A tryptophan stood out at this site on thioredoxin from Syntrophobacteraceae, lying just ahead of the Cys-Gly-His-Cys motif typical of this family of redox proteins. The binder was a 90-residue minibinder. All structures and binding effects described here were inferred by computation, not observed.

Target sequence: MLRSIVQDSFIIQCSQCGVKNRIPRSRAGEKAVCGKCRAPLHFTAAYPQHPVDADDRTFEAEVIRFAGPVLVLFWARWCGHCRVLLPLVDELSSEYSGRIKFIKVDLDKSPALASQYQVQSVPTMLVFKNGRLVNRLLGALPKDQIVQHLRALL

Starting binder: QRLLAELSPEEIERLAESPRYLREIRRFANENDPEAQREVGPESYDDMPDEDFQAAIRFVLRNPEGNHPNFPAGFLEALREVGQRVLAAQ

This is the structural model for those sequences.
Amino acid sequence: MLRSIVQDSFIIQCSQCGVKNRIPRSRAGEKAVCGKCRAPLHFTAAYPQHPVDADDRTFEAEVIRFAGPVLVLFWARWCGHCRVLLPLVDELSSEYSGRIKFIKVDLDKSPALASQYQVQSVPTMLVFKNGRLVNRLLGALPKDQIVQHLRALL
Amino acid sequence: QRLLAELSPEEIERLAESPRYLREIRRFANENDPEAQREVGPESYDDMPDEDFQAAIRFVLRNPEGNHPNFPAGFLEALREVGQRVLAAQ
């Protein structure tokens, strides 16, 4: 119920008149005006600027109930290739702040998620949009390839 | 080309907790991944904490169809071959 409202739109409070405006996510980054007073609305995304750690307990709230695109990195402490990818995901989280939410899941601490999503190798990135899995990216992809997939989400 | 029997979940747990098994697998990994993985992995598998190496072993054995580039070629096969020997020696 609440997922359909949150998944497809932003709520932006007009700085001039205080009225809250519902803006489709497809219009993120476009110029918009307040429905009441016609003042310009400025998108200040409430997205975290850094990746959020999630696990079996918090994944539903952080990923499935989040209205917008989410990239989820499954990683492990013993994973050398993840060591290269983790700082890249940190960088991308800052670059895409306001447009894409980034999640890190420690595989060894999240066995139910690993089983549920059939994560059979690390690193693995799962891409969600509006609570639905829409892509699966295997391995430590170069930044250019990751960015290509992220741009397709927007 | 030799077919190896898959290890049961109980056998995987016993092997992961076996000091002999961990020692033999670390030796295999060090001998077969001397330098190429230094930038993405440990300089020596002896430097990987036991807890982390045990977790990796369990993951690889439970996901035999997965791609495991964090470990040298033949790692899954070695896990199974050494595993059968360690279990048989008991």
């Amino acid at each position: 119920m609440l997922r359909s409202i949150v998944q497809d739109s932003f709520i932006i409070q007009c700085s001039q008149c205080g009225v809250k405006n519902r803006i489709p996510r497809s219009r993120a980054g476009e110029k918009a005006v307040c429905g009441k007073c016609r003042a310009p609305l400025h998108f200040t995304a409430a997205y975290p600027q850094h990746p959020v750690d999630a696990d079996d307990r918090t994944f539903e709230a952080e990923v499935i109930r989040f209205a917008g695109p989410v990239l989820v990195l499954f990683w492990a402490r013993w994973c050398g290739h993840c060591r290269v990818l983790l700082p890249l995901v940190d960088e991308l989280s800052s670059e895409y702040s306001g447009r894409i939410k980034f999640i890190k899941v420690d595989l060894d601490k999240s066995p139910a998620l690993a089983s549920q999503y059939q994560v059979q190798s690390v690193p693995t990135m799962l891409v969600f949009k509006n609570g639905r899995l829409v892509n699966r990216l295997l391995g430590a992809l170069p930044k250019d390839q990751i960015v290509q997939h992220l741009r397709a989400l927007l | 080309q030799r077919l190896l029997a898959e290890l049961s979940p109980e056998e995987i747990e016993r092997l992961a907790e076996s000091p002999r098994y961990l020692r033999e697998i670390r030796r295999f990994a060090n001998e077969n991944d001397p330098e190429a993985q230094r930038e993405v992995g440990p300089e020596s598998y002896d430097d990987m904490p036991d807890e982390d190496f045990q977790a990796a072993i369990r993951f690889v054995l439970r996901n035999p169809e997965g791609n495991h580039p964090n470990f040298p070629a033949g790692f899954l096969e070695a896990l199974r071959e050494v595993g059968q020997r360690v279990l048989a020696a008991q």

In the starting complex, the binder's Met48, Ala56, Phe59 and Phe71 gathered around that tryptophan, the target's Trp78. The binder's Glu51 and Asp52 paired with target Arg77, while its Asn70 hydrogen-bonded to the target backbone at Gly80, His81 and Val122. Each step mutated the best binder so far, the incumbent, and was judged against it.

The first step was Glu51Asp+Ala55Asn, both in the binder's fourth helix. Glu51 had formed a salt bridge with target Arg77, and Ala55 had only grazed Trp78 and Asp108. The predicted verdict was improved binding, and the variant became the incumbent. Asp51 kept the salt bridge, and Asn55 settled against Asp108. The longer, polar side chain may have bridged a gap that alanine could not, although the two mutations could not be credited separately.

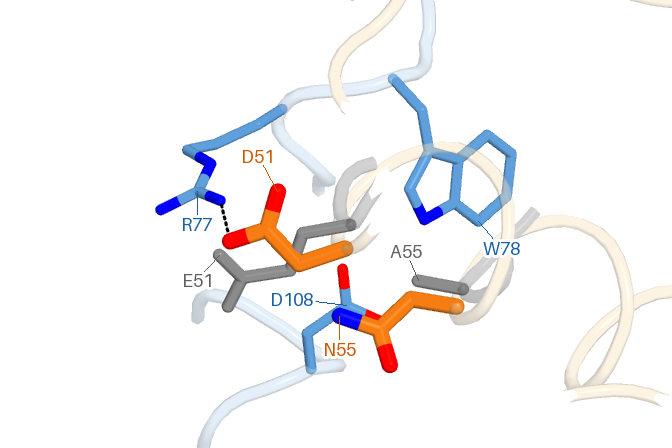
Ala55Asn+Glu51Asp near Arg77, Trp78 and Asp108, with old side chains gray, new ones orange and target residues blue. Only one of the repeated predictions is pictured each time, with dashes for its possible hydrogen bonds; a bond that most other predictions lack is treated as absent in the text.

Next came Val40Ala+Asn63Ser. Val40, in the third helix, had rested on the target's Gly80, His81 and Val84, and the loop residue Asn63 on Gln120. If these mutations were made, the model indicated, binding would probably be severely compromised. Ala40 reached only Gly80, Ser63 held no steady contact, and the binder's Asn70 lost its hydrogen bonds to Gly80 and His81. Shortening both side chains apparently loosened the neighbouring loop as well.

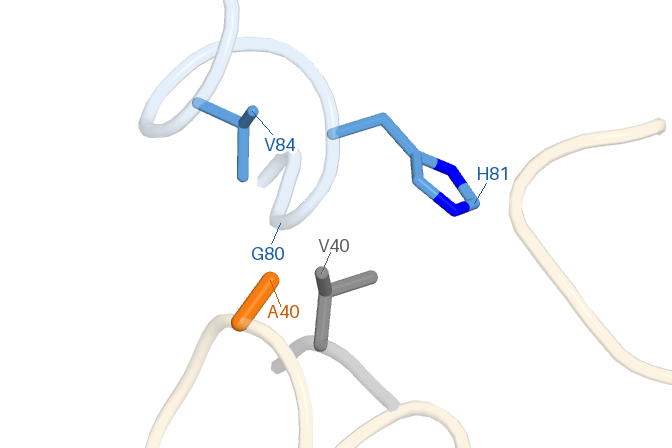
Val40Ala beside target Gly80, His81 and Val84.

Phe59Ile+Asn67Ala altered a fourth-helix ring lying among target Trp78, Leu107, Gln120 and Ser121, and a loop residue that brushed the last two. Our model suggested that the pair greatly hindered recognition of the target. No reliable binding arrangement emerged. Phe59 had much more contact to lose, and branched isoleucine was plausibly a poor substitute for its flat ring.

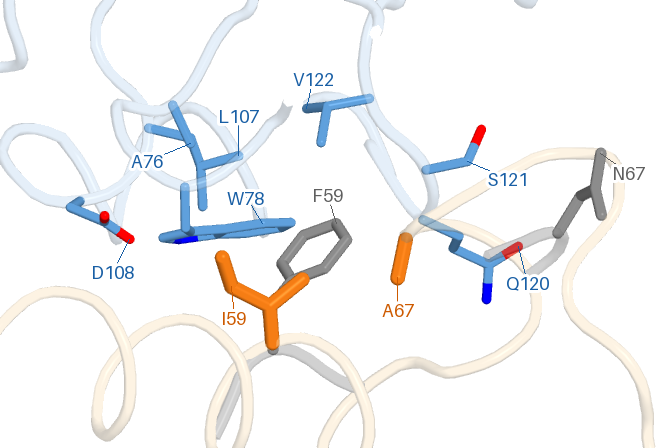
Phe59Ile+Asn67Ala, overlaid on the earlier pose, near target Trp78, Leu107, Gln120 and Ser121.

Asp51Glu+Gly66Glu lengthened the acid paired with target Arg77 and replaced a loop glycine that skimmed Gln120. As far as predicted binding went, this was highly detrimental. The binder could not be placed with confidence. Glutamate had already served at position 51 in the starting design, so suspicion fell on the loss of glycine, which permits backbone turns that other residues resist.

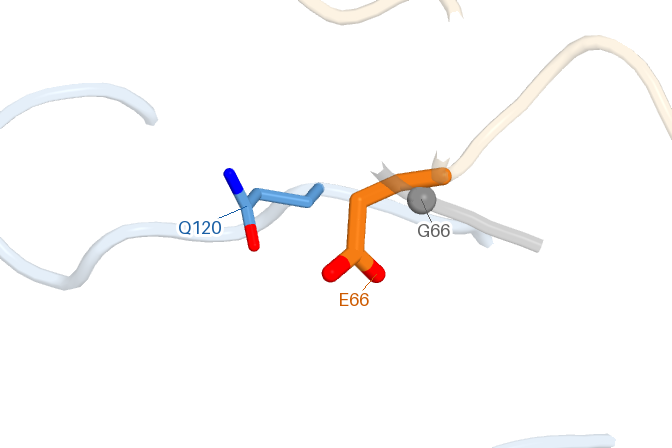
Gly66Glu, overlaid on the earlier pose, beside target Gln120.

Phe59Gln+Asn63Leu changed the ring beside target Trp78 and Leu107 together with the amide against Gln120. Under this variant, interaction with the target was expected to be strongly disfavoured. The model found no convincing pose. A polar group in a largely hydrophobic niche and a hydrophobic group beside a polar neighbour could each have been responsible.

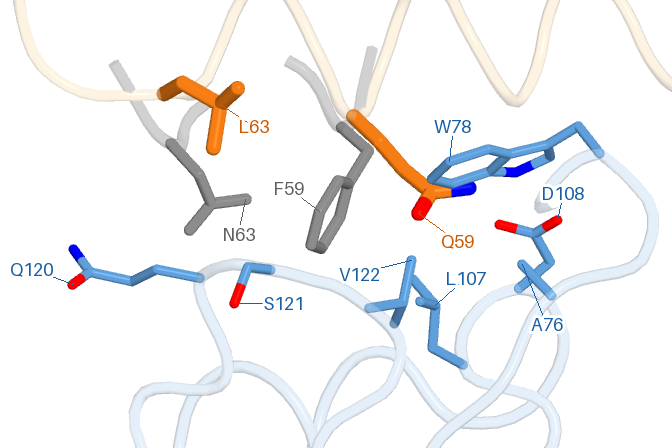
Phe59Gln+Asn63Leu, overlaid on the earlier pose, near target Trp78, Leu107 and Gln120.

In Asn55Asp+Ala56Leu, the old residues had touched the target's Asp108 and Trp78, respectively. Following these mutations, the modelled complex showed badly impaired binding. Its geometry was left uncertain. Asp55 would have set one negative charge beside another, a likely source of repulsion, though this step alone could not clear the bulkier leucine.

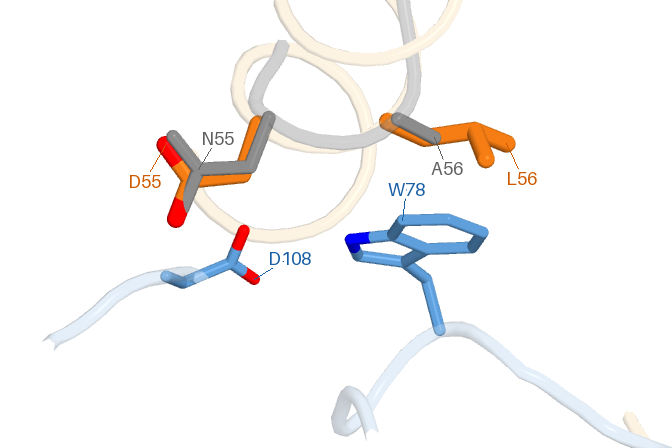
Asn55Asp+Ala56Leu, overlaid on the earlier pose, near target Trp78 and Asp108.

Ala56Leu+Asn70Asp again enlarged the alanine on target Trp78, and also changed the loop asparagine that touched Cys79 and His81 and bonded to the target backbone. The computed verdict was essentially unchanged binding, so the incumbent stayed. Leu56 still lay against Trp78. Asp70 kept the backbone bonds to Gly80 and His81 and added one to His81, but gave up Cys79 and Val122, while the binder's Val40 gained a backbone hydrogen bond with Arg83. Gains and losses seemed to balance, and the tolerance of leucine pointed to Asp55 as the previous step's problem.

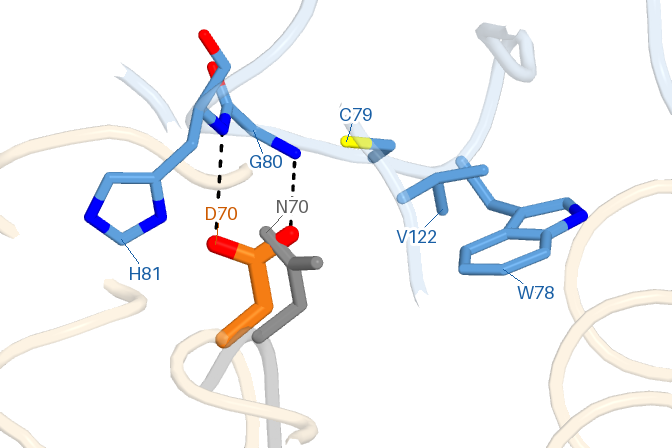
Asn70Asp among target Trp78, Cys79, Gly80, His81 and Val122.

Met48Gly+Phe59Tyr involved two neighbours of target Trp78, a loop methionine and the ring that also met Leu107, Gln120 and Ser121. With both mutations made, predicted binding would probably be much weaker. No dependable complex was obtained. Glycine removed hydrophobic cover from the tryptophan, and tyrosine's hydroxyl may have lacked room or a partner.

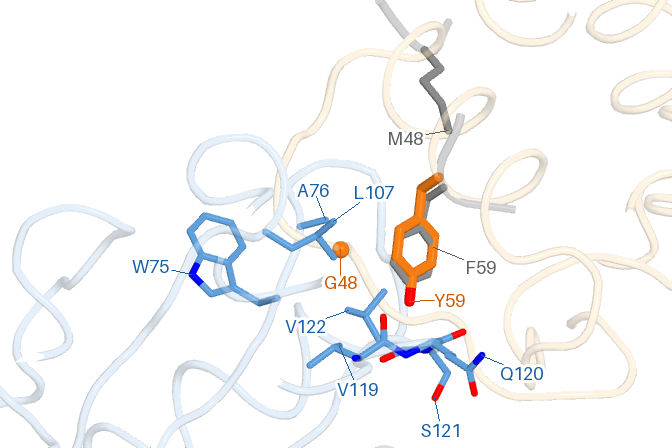
Phe59Tyr+Met48Gly, overlaid on the earlier pose, near target Leu107, Gln120 and Ser121.

Asn63Leu+Phe71Tyr changed loop residues that had leaned on the target's Gln120 and Trp78, respectively. Our model suggested that recognition of the target suffered greatly. The binder's position could not be settled. Leucine at 63 had now accompanied two large losses, hinting that the position needed its amide, but the added hydroxyl at 71 could also have contributed.

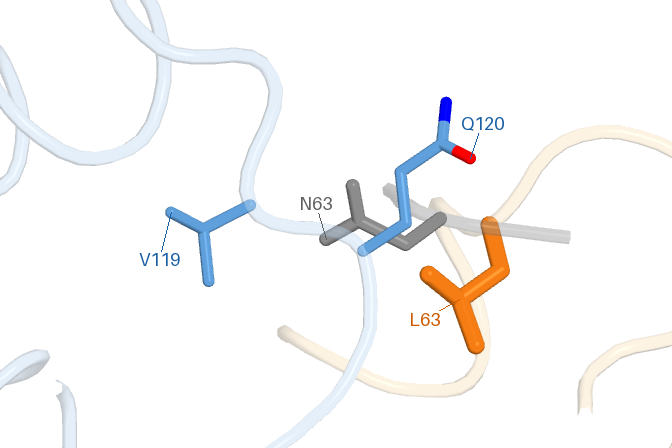
Asn63Leu beside target Val119 and Gln120.

Met48Ala+Phe59Ala cut two large side chains flanking target Trp78 down to methyl groups. For modelled binding, the combination was very damaging. It yielded no trustworthy pose, presumably because so much hydrophobic surface had gone. Every replacement of Phe59 had fared badly, though always alongside another mutation.

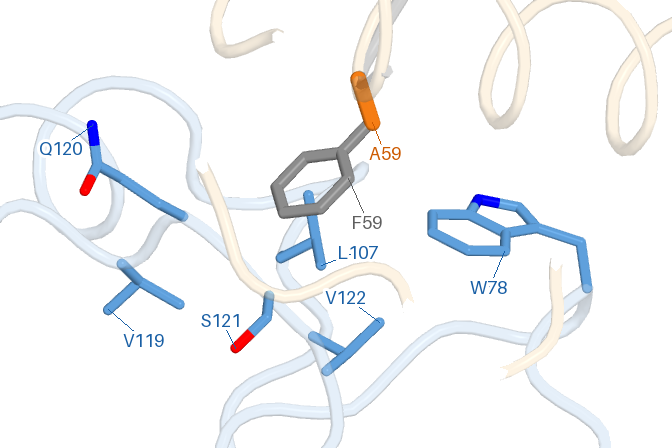
Phe59Ala, overlaid on the earlier pose, near target Trp78, Leu107, Gln120 and Ser121.

Asp52Glu+Asn63Arg lengthened a fourth-helix acid that formed a salt bridge with target Arg77, and the loop residue against Gln120. Under these mutations, the predicted interaction was heavily disfavoured. The binder shifted: Glu52 touched Arg77 without the salt bridge, and Arg63 hardly met Gln120. Binder Asn70 lost its hold on Cys79, Gly80 and His81, and new loop contacts with Trp78, Gln120 and Ser121 did not compensate. The longer side chains may have pushed the interface out of register.

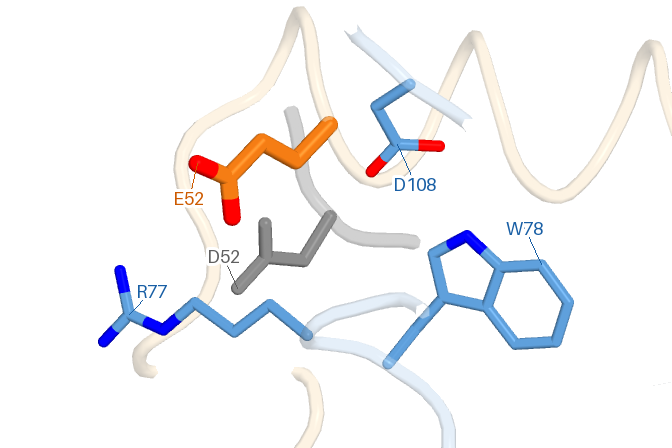
Asp52Glu near target Arg77, Trp78 and Asp108.

Asp51Lys+Asp52Ser replaced both acids paired with the target's Arg77. Following this change, the complex showed impaired binding in the model. Lys51 found no lasting partner and Ser52 only brushed Arg77 and Trp78, although binder Asn55 gained a hydrogen bond to Asp108. Losing the salt bridges and bringing a positive charge near arginine probably explained the decline.

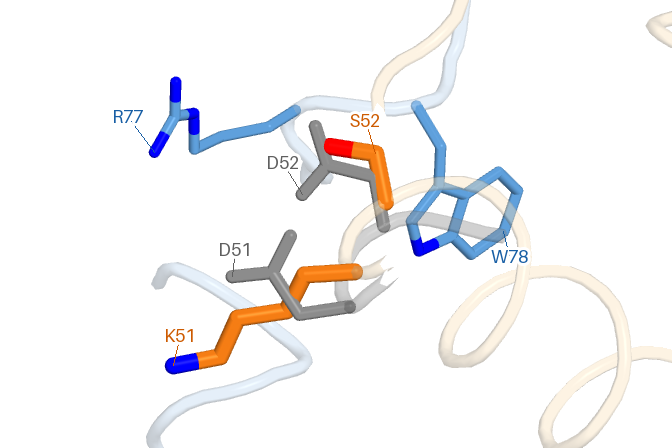
Asp52Ser+Asp51Lys near target Arg77 and Trp78.

Asn55Lys+Gly66Asn changed the residue against target Asp108 and the glycine near Gln120. The predicted verdict was sharply reduced binding. No credible pose remained. Lysine might have been expected to pair with Asp108, so charge alone was no explanation; its length, or once more the loss of glycine, may have mattered more.

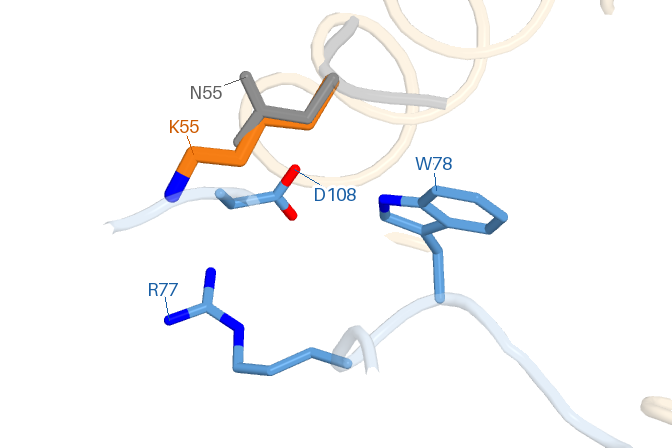
Asn55Lys, overlaid on the earlier pose, near target Arg77, Trp78 and Asp108.

Asn55Tyr+Asn67Tyr put aromatic rings where one amide had met target Asp108 and another had lightly touched Gln120 and Ser121. If this pair were introduced, binding was predicted to be seriously compromised. The model could not dock the binder reliably. Crowding at either position was a reasonable guess, but there were no contacts to confirm it.

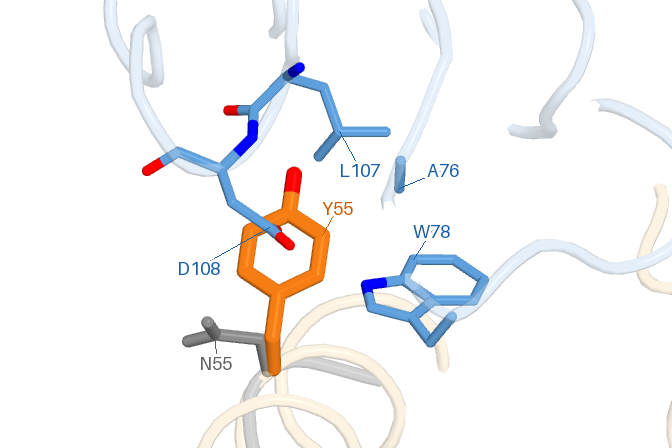
Asn55Tyr, overlaid on the earlier pose, near target Trp78, Leu107 and Asp108.

Asp51Glu+Pro69Phe restored the original acid opposite target Arg77 and replaced a loop proline resting on His81. Our model suggested that this enhanced recognition of the target, and the variant became the incumbent. Phe69 kept the His81 contact and extended to Pro123 and Gly139, whereas Glu51 now only grazed Arg77. The ring's coverage of additional nonpolar surface was the likelier source of the gain.

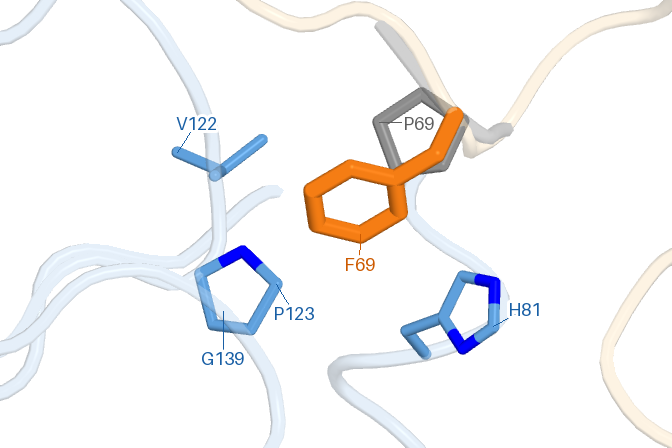
Pro69Phe among target His81, Val122, Pro123 and Gly139.

Asn55Asp+Glu65Pro changed the neighbour of target Asp108 and a loop residue in slight contact with Gln120. As far as computed binding went, it was strongly detrimental. The binder adopted a different pose, with Asp55 just touching the target's Val6 and Pro65 against its Lys36. Repulsion from Asp108 again fitted the result, and proline may also have distorted the loop.

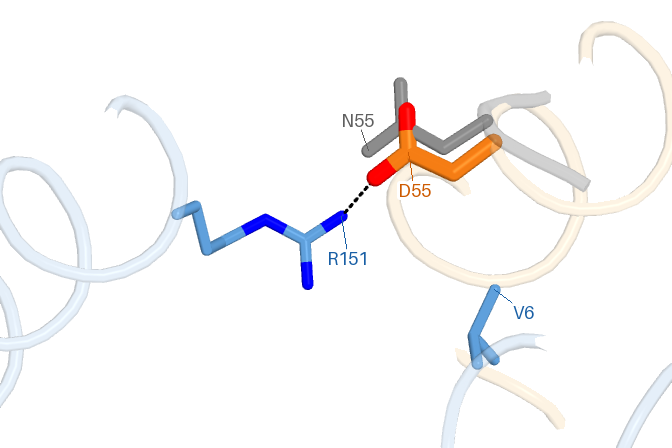
Asn55Asp with target Val6 and Arg151, the old binder overlaid on the new pose.

Val40Ser+Phe69Leu shrank the valine on target Gly80, His81 and Val84 and the ring on His81, Pro123 and Gly139. Under this variant, the modelled interaction was about unaffected, and the incumbent was retained. Ser40 kept only the position's backbone hydrogen bond with Arg83, and Leu69 scarcely reached His81. The contacts did not explain why so much packing could go at so little cost. The result cautioned against calling Phe69 essential, and suggested that Asn63Ser had been the more harmful partner of Val40Ala.

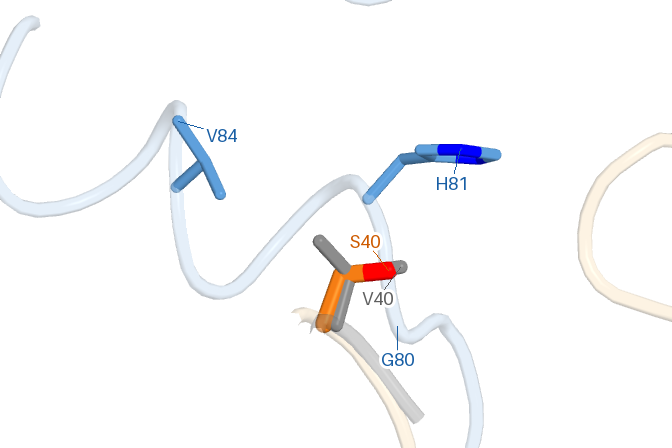
Val40Ser beside target Gly80, His81 and Val84.

Glu51Gln+Phe71Leu neutralised the acid loosely touching target Arg77 and replaced a ring lying against Trp78. Following these mutations, predicted binding was impaired. Gln51 made no stable contact, and Leu71 only skimmed Trp78. Binder Asn70 turned to His81, losing its contact with Cys79 and its bond to Gly80. The ring had probably both covered the tryptophan and steadied its neighbour, though the lost charge may have counted too.

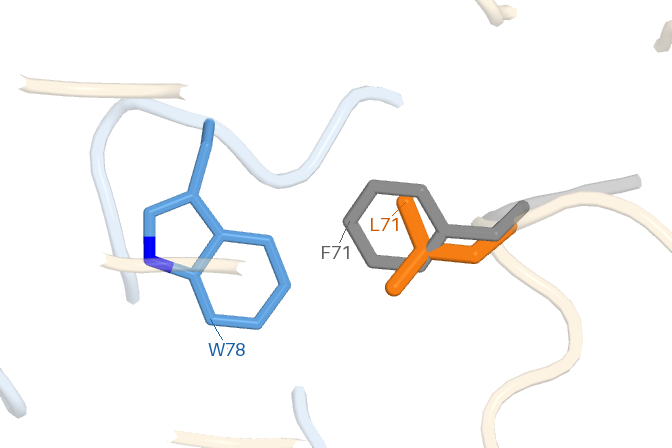
Phe71Leu beside target Trp78.

The best design overall was therefore the incumbent produced by Asp51Glu+Pro69Phe. With position 51 back to glutamate, it differed from the start only by Ala55Asn+Pro69Phe. It was predicted to bind far better than the starting design, through a confidently modelled interface.

Final binder: QRLLAELSPEEIERLAESPRYLREIRRFANENDPEAQREVGPESYDDMPDEDFQNAIRFVLRNPEGNHFNFPAGFLEALREVGQRVLAAQ

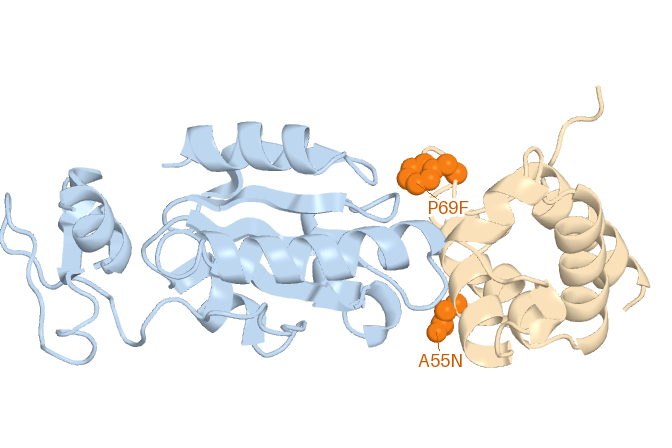
The whole final complex, with the target pale blue, the binder pale orange and the side chains that differ from the start as orange spheres.

Bearing in mind that mutations always came in pairs, the predictions favoured a hydrophobic collar around the target's Trp78, built from Met48, Phe59, Phe71 and either alanine or leucine at 56. They favoured aspartate at 52 for target Arg77, a small neutral amide at 55 for Asp108, and asparagine at 63 for Gln120. Position 70 suited asparagine or aspartate, hydrogen-bonded to the target backbone at Gly80 and His81. The best design carried phenylalanine at 69, reaching Pro123 and Gly139, but that position and 40 tolerated smaller residues, and either acid served at 51. The predictions argued against replacing the rings at 59 and 71, removing the acids facing Arg77, placing charge or bulk at 55, or disturbing the binder's loop from Asn63 to Asn67, including its glycine.